Researcher: The target is a bacterial Knr4/Smi1-like domain-containing protein: MDNKPPKKVVTNDASIDNAETKLGVKYPQILRDKLKEHNGFTWGFFERFYPVFDEEDKFHTFDDVVRENENPNGWKRALPEGFVAIADDGGGYALVLSTNKDGKVYHYNNDTGDVTLFAENDEELKKKLDEQDMEMEKIKSED

The starting nanobody, numbered sequentially, is: QVQLQESGGGLVQAGGSLRLSCAASGNISSNEIMGWYRQAPGKEREFVAAIARRDITNYADSVKGRFTISRDNAKNTVYLQMNSLKPEDTAVYYCASEESDYWGQGTQVTVSS

Predicted starting complex, target first:
Amino acid sequence: MDNKPPKKVVTNDASIDNAETKLGVKYPQILRDKLKEHNGFTWGFFERFYPVFDEEDKFHTFDDVVRENENPNGWKRALPEGFVAIADDGGGYALVLSTNKDGKVYHYNNDTGDVTLFAENDEELKKKLDEQDMEMEKIKSED
Amino acid sequence: QVQLQESGGGLVQAGGSLRLSCAASGNISSNEIMGWYRQAPGKEREFVAAIARRDITNYADSVKGRFTISRDNAKNTVYLQMNSLKPEDTAVYYCASEESDYWGQGTQVTVSS
Repeated sequence: MDNKPPKKVVTNDASIDNAETKLGVKYPQILRDKLKEHNGFTWGFFERFYPVFDEEDKFHTFDDVVRENENPNGWKRALPEGFVAIADDGGGYALVLSTNKDGKVYHYNNDTGDVTLFAENDEELKKKLDEQDMEMEKIKSED
Repeated sequence: QVQLQESGGGLVQAGGSLRLSCAASGNISSNEIMGWYRQAPGKEREFVAAIARRDITNYADSVKGRFTISRDNAKNTVYLQMNSLKPEDTAVYYCASEESDYWGQGTQVTVSS
């Protein structure tokens, strides 16, 4: 019966809506769909797109997007007002959403403090991140 | 497949301390979530503590403030420092990771009053 450790890593619209309300942002539909397929994931150069919290799956979701943005010594302090981090690459870059809910994804550079447009819409977002995934696979195969 | 080996259990009096270890075989990313569950006789296995990338941690309410999870990535090992132990902490303790497919044998912790 309990022969396997828990591997539940899915979420639902209600949990995503709760996170959006707390943070004042709106996820692009493609990211919402990805979270529902796998709550917390890697895409492109970003080693962690943050999960939304699930009280029933604390093991997989305790590094959730709300906690990451409410940390007074983390993104809350580092980001310009009006932006919320949704992913990072572990090396000082993040993808962020605007609290203006403009449907765009921005890139934040923690070394310079700059926020620049990353993707205008879902199609561009997917293209850029998939291209980054292909670049990562090329690097691994050349090793 | 990642294989996990628990150790460090034993018999201890209430108020005492134990340190559990979980050695991982295979390639475990420093980004992988690892943690501890426990199972007391006649009860379901329950979450105890977990550690994620950048050493972000989470604890069950029943152990918060008494237990500390930590990790040594150079040794592929996760630790559970258990202080102020209570008889209610008596259980078999199991290590887990995101990639674990099976529970190991666990390590027995018995806290006497």

Modeller: All structures and binding effects here are computational predictions, with no experimental measurements behind them.

Researcher: Take R53S+E99M. In CDR2, Arg53 salt-bridges target Asp88 and lies against the like-charged Arg48, while Glu99 in CDR3 grazes target Lys7. Is predicted binding stronger or weaker?

Modeller: Weaker, with no reliable pose. Losing the salt bridge may matter, but either swap could be responsible.

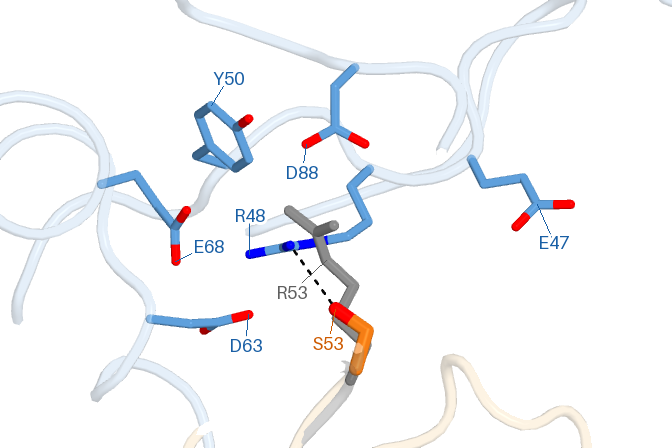
R53S near target Arg48 and Asp88, with the old side chain gray, the new one orange and target residues blue. Here and below, any dashes link polar atoms that lie close in one sampled model; the discussion ignores those that don't recur across predictions.

Researcher: Ile33 in CDR1 rests on target Phe59, His60 and Phe62. Does I33R disrupt the modelled association?

Modeller: No, it promotes it, and this mutant becomes the incumbent. Arg33 still leans on Phe59 and His60, hydrogen-bonds to the Phe59 backbone and salt-bridges target Asp63. Its long stem probably covers the rings while its tip reaches polar partners.

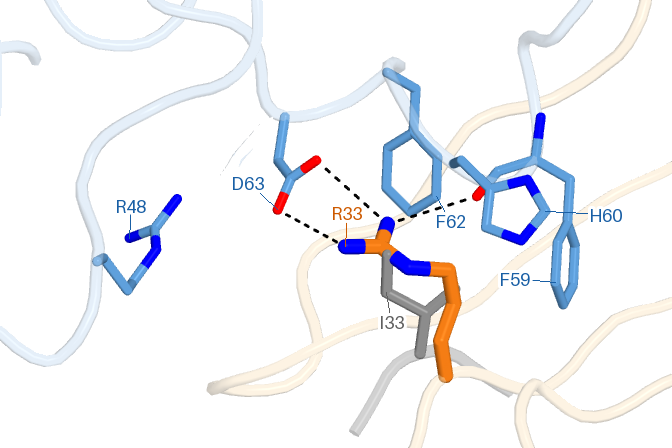
I33R with target Phe59, His60, Phe62 and Asp63.

Researcher: Ile51 in CDR2 only brushes target Phe62. Should I expect I51L to boost binding?

Modeller: No, expect a decline. Leucine makes the same faint contact, so the interface doesn't explain it.

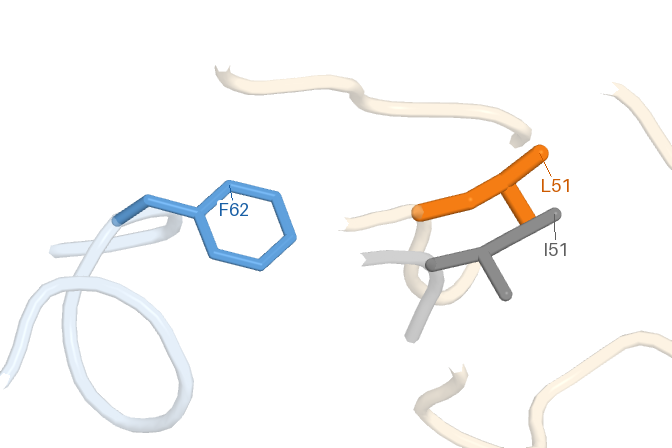
I51L beside target Phe62.

Researcher: I51E+Y102R changes that isoleucine and CDR3's Tyr102, which skims target Lys4 and Pro5. Is the binder predicted to be stickier?

Modeller: No, far less sticky, with no dependable pose. Glutamate might upset the nanobody's own packing, or arginine might repel Lys4; this mutant can't separate them.

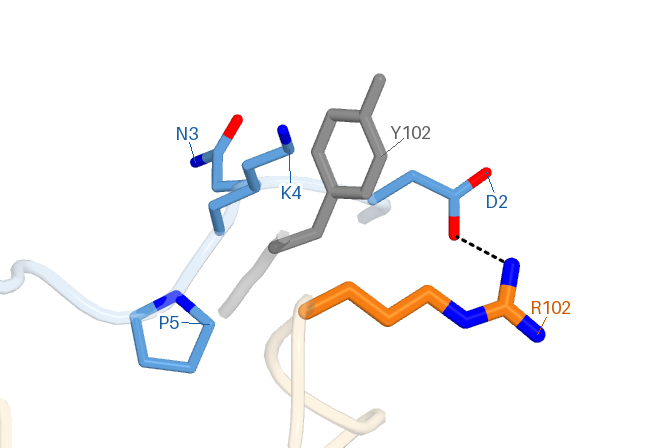
Y102R near target Asn3, Lys4 and Pro5.

Researcher: Ile56 and Asn58 in CDR2 both lie against target Phe62. Does I56V+N58R make a weaker binder in the model?

Modeller: Yes, a weaker one. Both new residues still meet Phe62, and the binder's Arg33 joins them. Arg58 finds no salt bridge, so its charge may go uncompensated, though the smaller valine could also be responsible.

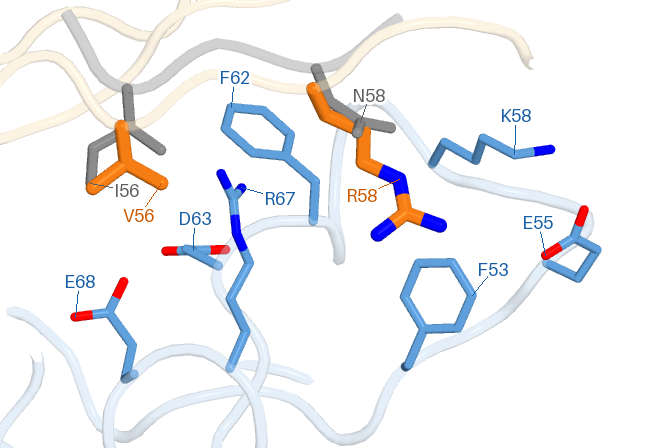
I56V+N58R around target Lys58, Phe62 and Arg67.

Researcher: Gly35 in CDR1 barely reaches target Phe59. Is G35L a predicted gain, loss or neutral?

Modeller: A large loss, and no convincing pose emerges. Having no side chain here probably leaves room for the Phe59 ring.

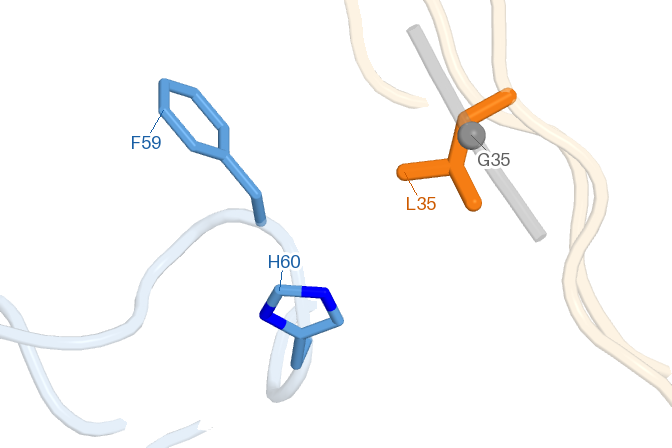
G35L next to target Phe59 and His60.

Researcher: The incumbent's Arg33 engages target Phe59, His60 and Asp63. With R33L, is modelled binding stronger or weaker?

Modeller: Much weaker. Leucine touches Phe59, His60 and Phe62 but can form neither the hydrogen bond nor the salt bridge, and framework Phe47 loses target Lys58. Nonpolar contact apparently cannot replace those polar links.

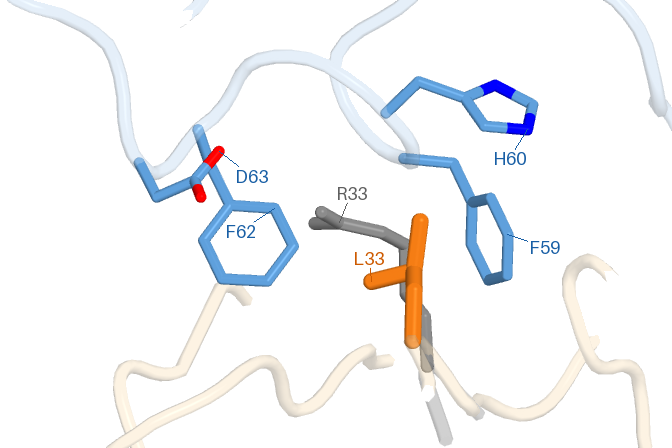
R33L with target Phe59, His60, Phe62 and Asp63.

Researcher: Ala50 in CDR2 sits against target Phe59 and Phe62. Does A50L disrupt the predicted association?

Modeller: Yes, severely. Leucine keeps both contacts and the binder's Phe47 gains Phe62, but its Ala52 and Ile56 lose that ring, and its Thr57 loses a backbone hydrogen bond to target Arg67. The bulk seems to prop CDR2 away.

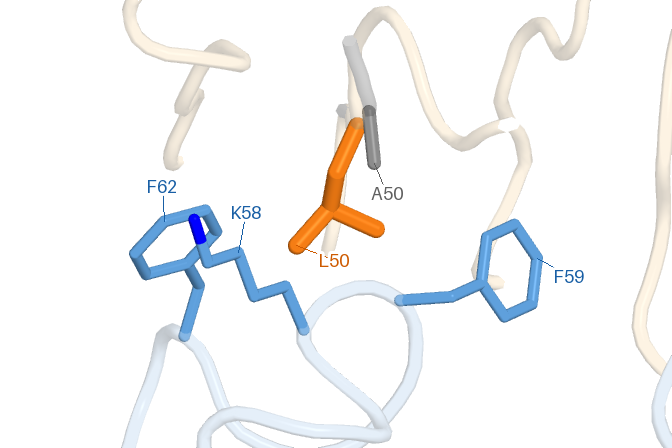
A50L beside target Lys58, Phe59 and Phe62.

Researcher: Should I expect a boost from I56R, where the binder's isoleucine rests on target Phe62?

Modeller: Yes, a large one is predicted, making this the incumbent. Arg56 stays on Phe62 and adds a salt bridge to Glu68 in a target helix, while CDR3's Glu98 now meets target His60. As at position 33, arginine seems to suit an aromatic surface with an acid nearby.

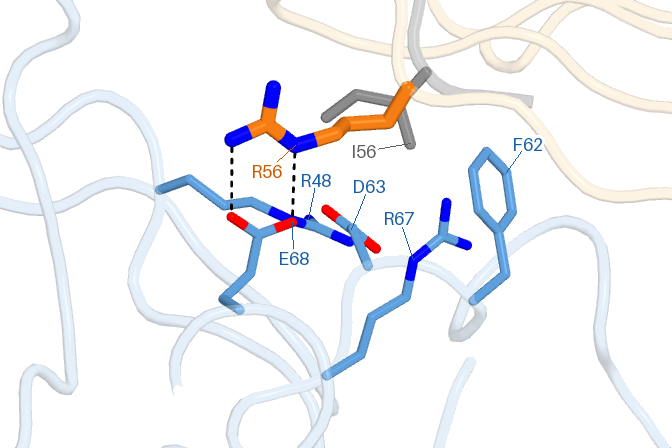
I56R with target Phe62 and Glu68.

Researcher: G35I+T57V alters the glycine near target Phe59 and CDR2's Thr57, whose backbone bonds to target Arg67. Does the model make it stickier?

Modeller: No, far less sticky. Ile35 presses on Phe59, the pose shifts, and Val57 has no lasting contact. The binder's Ala50 and Ala96 lose Phe59, and its Phe47 loses target Lys58. Crowding at 35 would fit the leucine result, but two things change here.

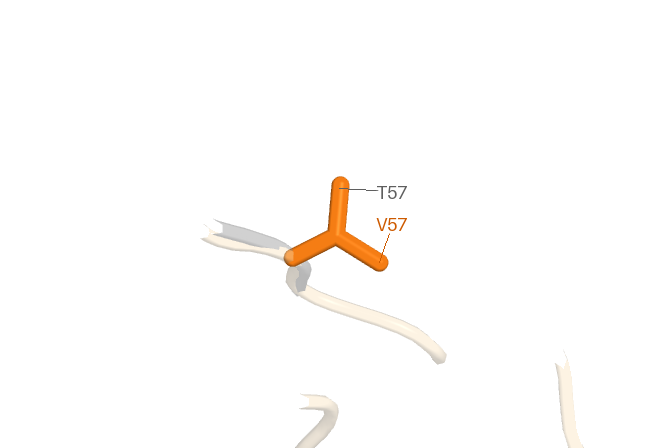
T57V, with the old binder laid onto the new pose and no target residue near enough to draw.

Researcher: In CDR2, Arg54 salt-bridges target Asp88 and Asn58 lies on target Phe62. Is R54L+N58G predicted to be a weaker binder?

Modeller: Not weaker; stronger, in fact, and it becomes the incumbent. Leu54 only skims target Asp88 and Gly90, and Gly58 grazes target Phe62 and Arg67. Framework Asp61 gains a salt bridge to target Lys58, though it also nears the like-charged Glu55. Glycine may let that stretch settle closer, but neither swap can be credited alone.

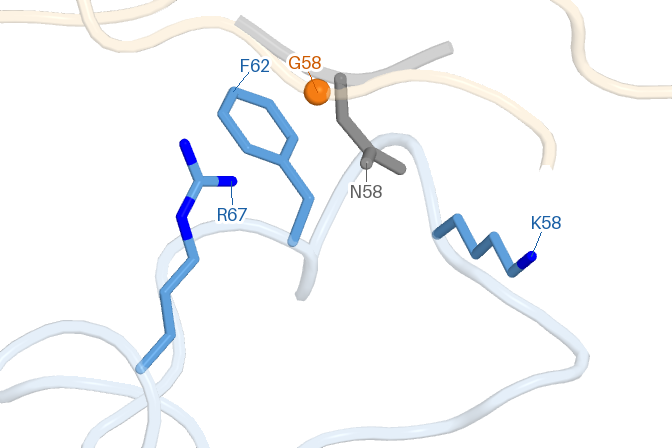
N58G near target Lys58, Phe62 and Arg67.

Researcher: Asn31 in CDR1 now just brushes target Glu47. How would you label N31D's predicted effect: gain, loss or neutral?

Modeller: Neutral, so the incumbent stays. Aspartate puts a like charge near Glu47, while framework Trp103 gains a hydrogen bond to the backbone of target Asn3. The two may offset each other.

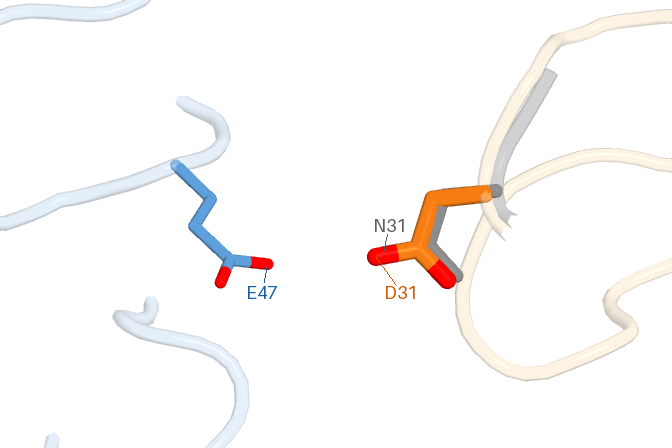
N31D beside target Glu47.

Researcher: The binder's Arg56 engages target Phe62 and Glu68, and its Gly58 grazes Phe62 and Arg67. Is computed binding stronger or weaker with R56T+G58N?

Modeller: Much weaker. Both new residues touch Phe62, but the Glu68 salt bridge goes, as do those from the binder's Arg53 to target Glu47 and Asp88. Losing Arg56 plausibly matters, given its earlier benefit, although restoring Asn58 may contribute.

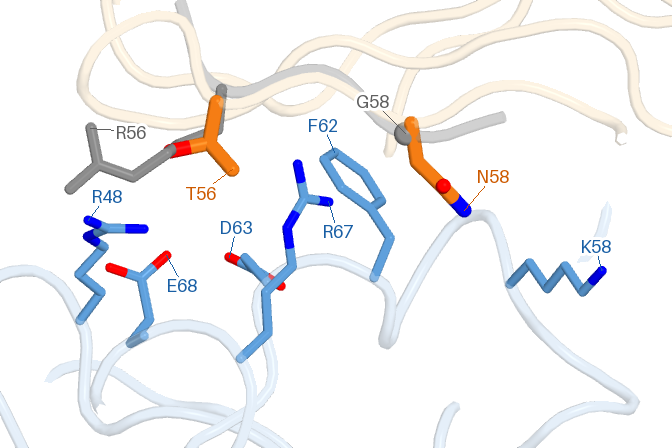
R56T+G58N with target Phe62, Arg67 and Glu68.

Researcher: The binder's Thr57 bonds to target Arg67 through its backbone. Does T57V alone disrupt the modelled association?

Modeller: No, association is essentially unaffected. Valine keeps the bond, which needs no side-chain hydroxyl. That points to G35I as the trouble in the earlier pair, albeit in a slightly different background.

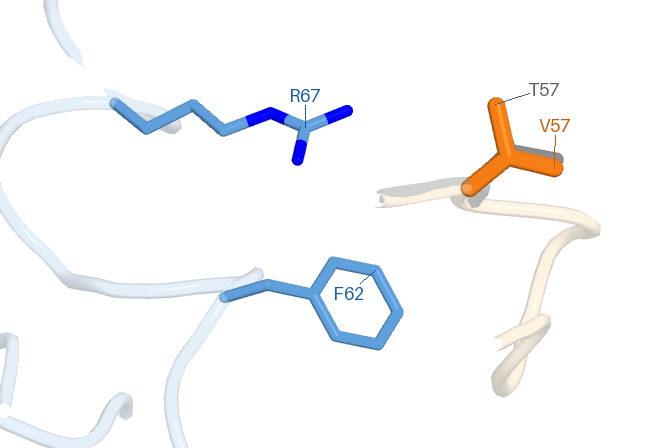
T57V near target Phe62 and Arg67.

Researcher: The binder's Tyr102 now skims target Asn3 and Lys4. Should I expect Y102G to boost binding?

Modeller: No, expect no real change. Glycine stays marginally in touch, and neighbouring Trp103 gains a hydrogen bond to the Asn3 backbone. The tyrosine ring appears dispensable.

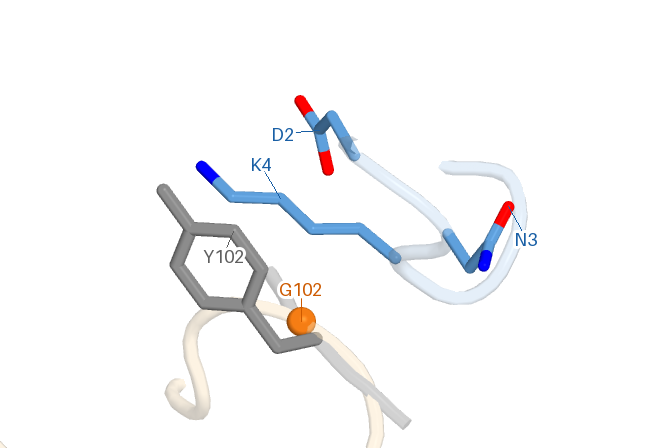
Y102G by target Asp2, Asn3 and Lys4.

Researcher: The binder's Leu54 hardly reaches target Asp88 and Gly90. Is L54Y predicted to make it stickier?

Modeller: No, less sticky. Tyrosine lies against target Arg48 and Gly90 and hydrogen-bonds to the Gly90 backbone, so the added contacts don't account for the decline.

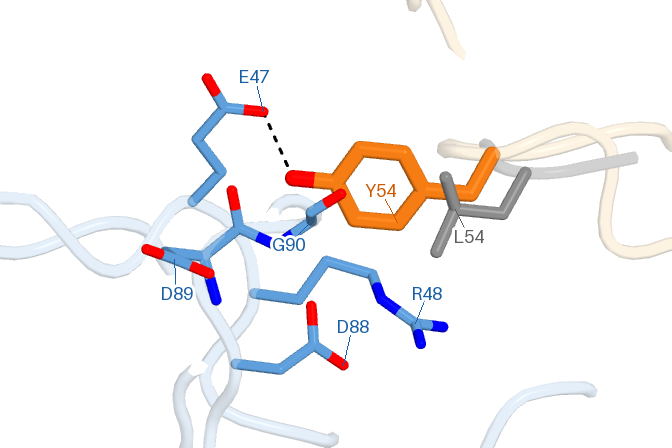
L54Y with target Arg48, Asp88 and Gly90.

Researcher: The binder's Gly58 lightly touches target Phe62 and Arg67. Does G58A give a weaker binder in the model?

Modeller: Not weaker, just about equivalent, so glycine stays. Alanine rests on Phe62, while the binder's Asp61 loses both its salt bridge to target Lys58 and its unfavorable approach to Glu55. That looks like an even trade.

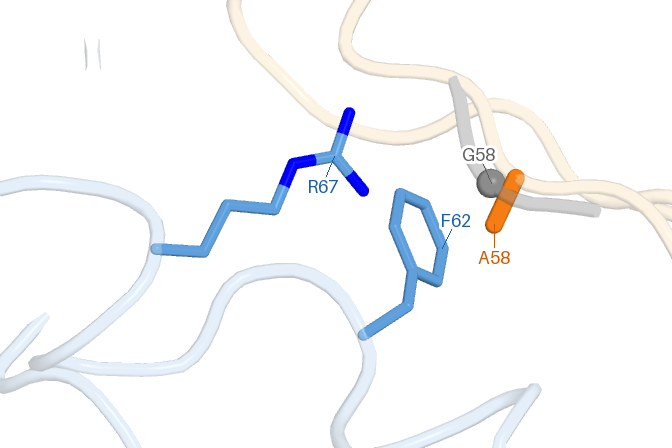
G58A beside target Phe62 and Arg67.

Researcher: The binder's Arg33 holds target Phe59, His60 and Asp63, despite sitting near the like-charged Arg48. Is R33S a predicted gain, loss or neutral?

Modeller: A loss. Serine touches only Phe59, while the binder's Glu98 loses His60 and its Asp61 loses target Lys58. Serine is polar but probably too short to reach arginine's partners.

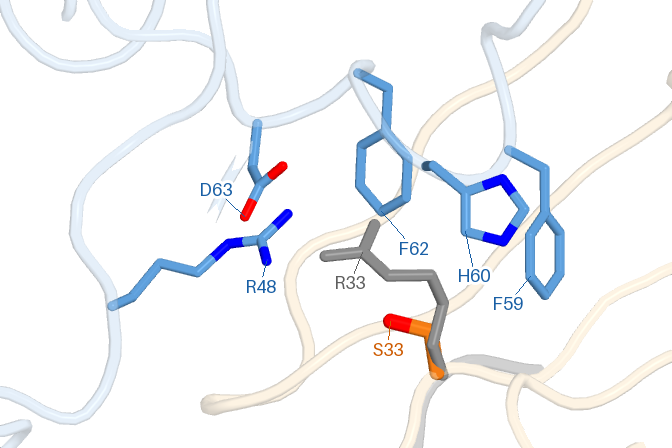
R33S with target Arg48, Phe59, His60 and Asp63.

Researcher: Which design comes out best overall?

Modeller: The one carrying I33R+R54L+I56R+N58G, with a confidently modelled interface and far better predicted binding than the start: QVQLQESGGGLVQAGGSLRLSCAASGNISSNERMGWYRQAPGKEREFVAAIARLDRTGYADSVKGRFTISRDNAKNTVYLQMNSLKPEDTAVYYCASEESDYWGQGTQVTVSS

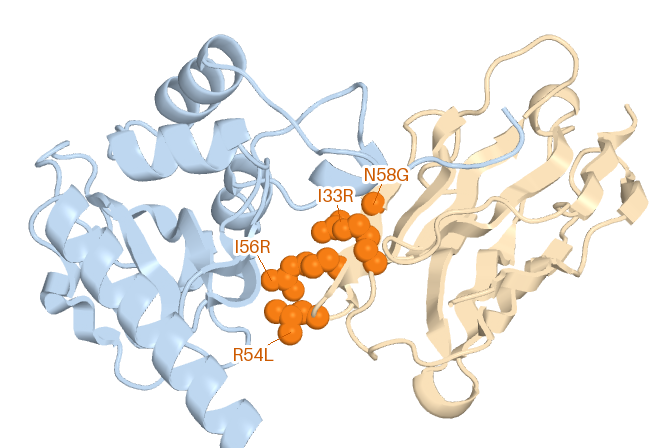
The final complex, target pale blue and binder pale orange, with side chains that differ from the start as orange spheres.

Researcher: What does this target want from a binder?

Modeller: The predictions favor a close fit around its Phe59 and Phe62. The binder's Tyr37, Phe47, Ala50 and Ala96 surround Phe59, while Ala50, Ala52 and Arg56 meet Phe62. Keep binder positions 35 and 50 small, since bulk there seems to dislodge neighbouring contacts.

Around those rings, the predictions favor arginines that both pack and reach an acid: Arg33 to target Asp63, and Arg56 to target Glu68. Arg53, bridging target Glu47 and Asp88, also looks worth keeping, though it is never changed alone.

Binder position 57 contributes through its backbone and accepts threonine or valine, 58 takes glycine or alanine, and 31 and 102 allow some latitude. Keep Ile51, and avoid leucine or serine at 33 and tyrosine at 54. Extra contact alone does not ensure better predicted binding.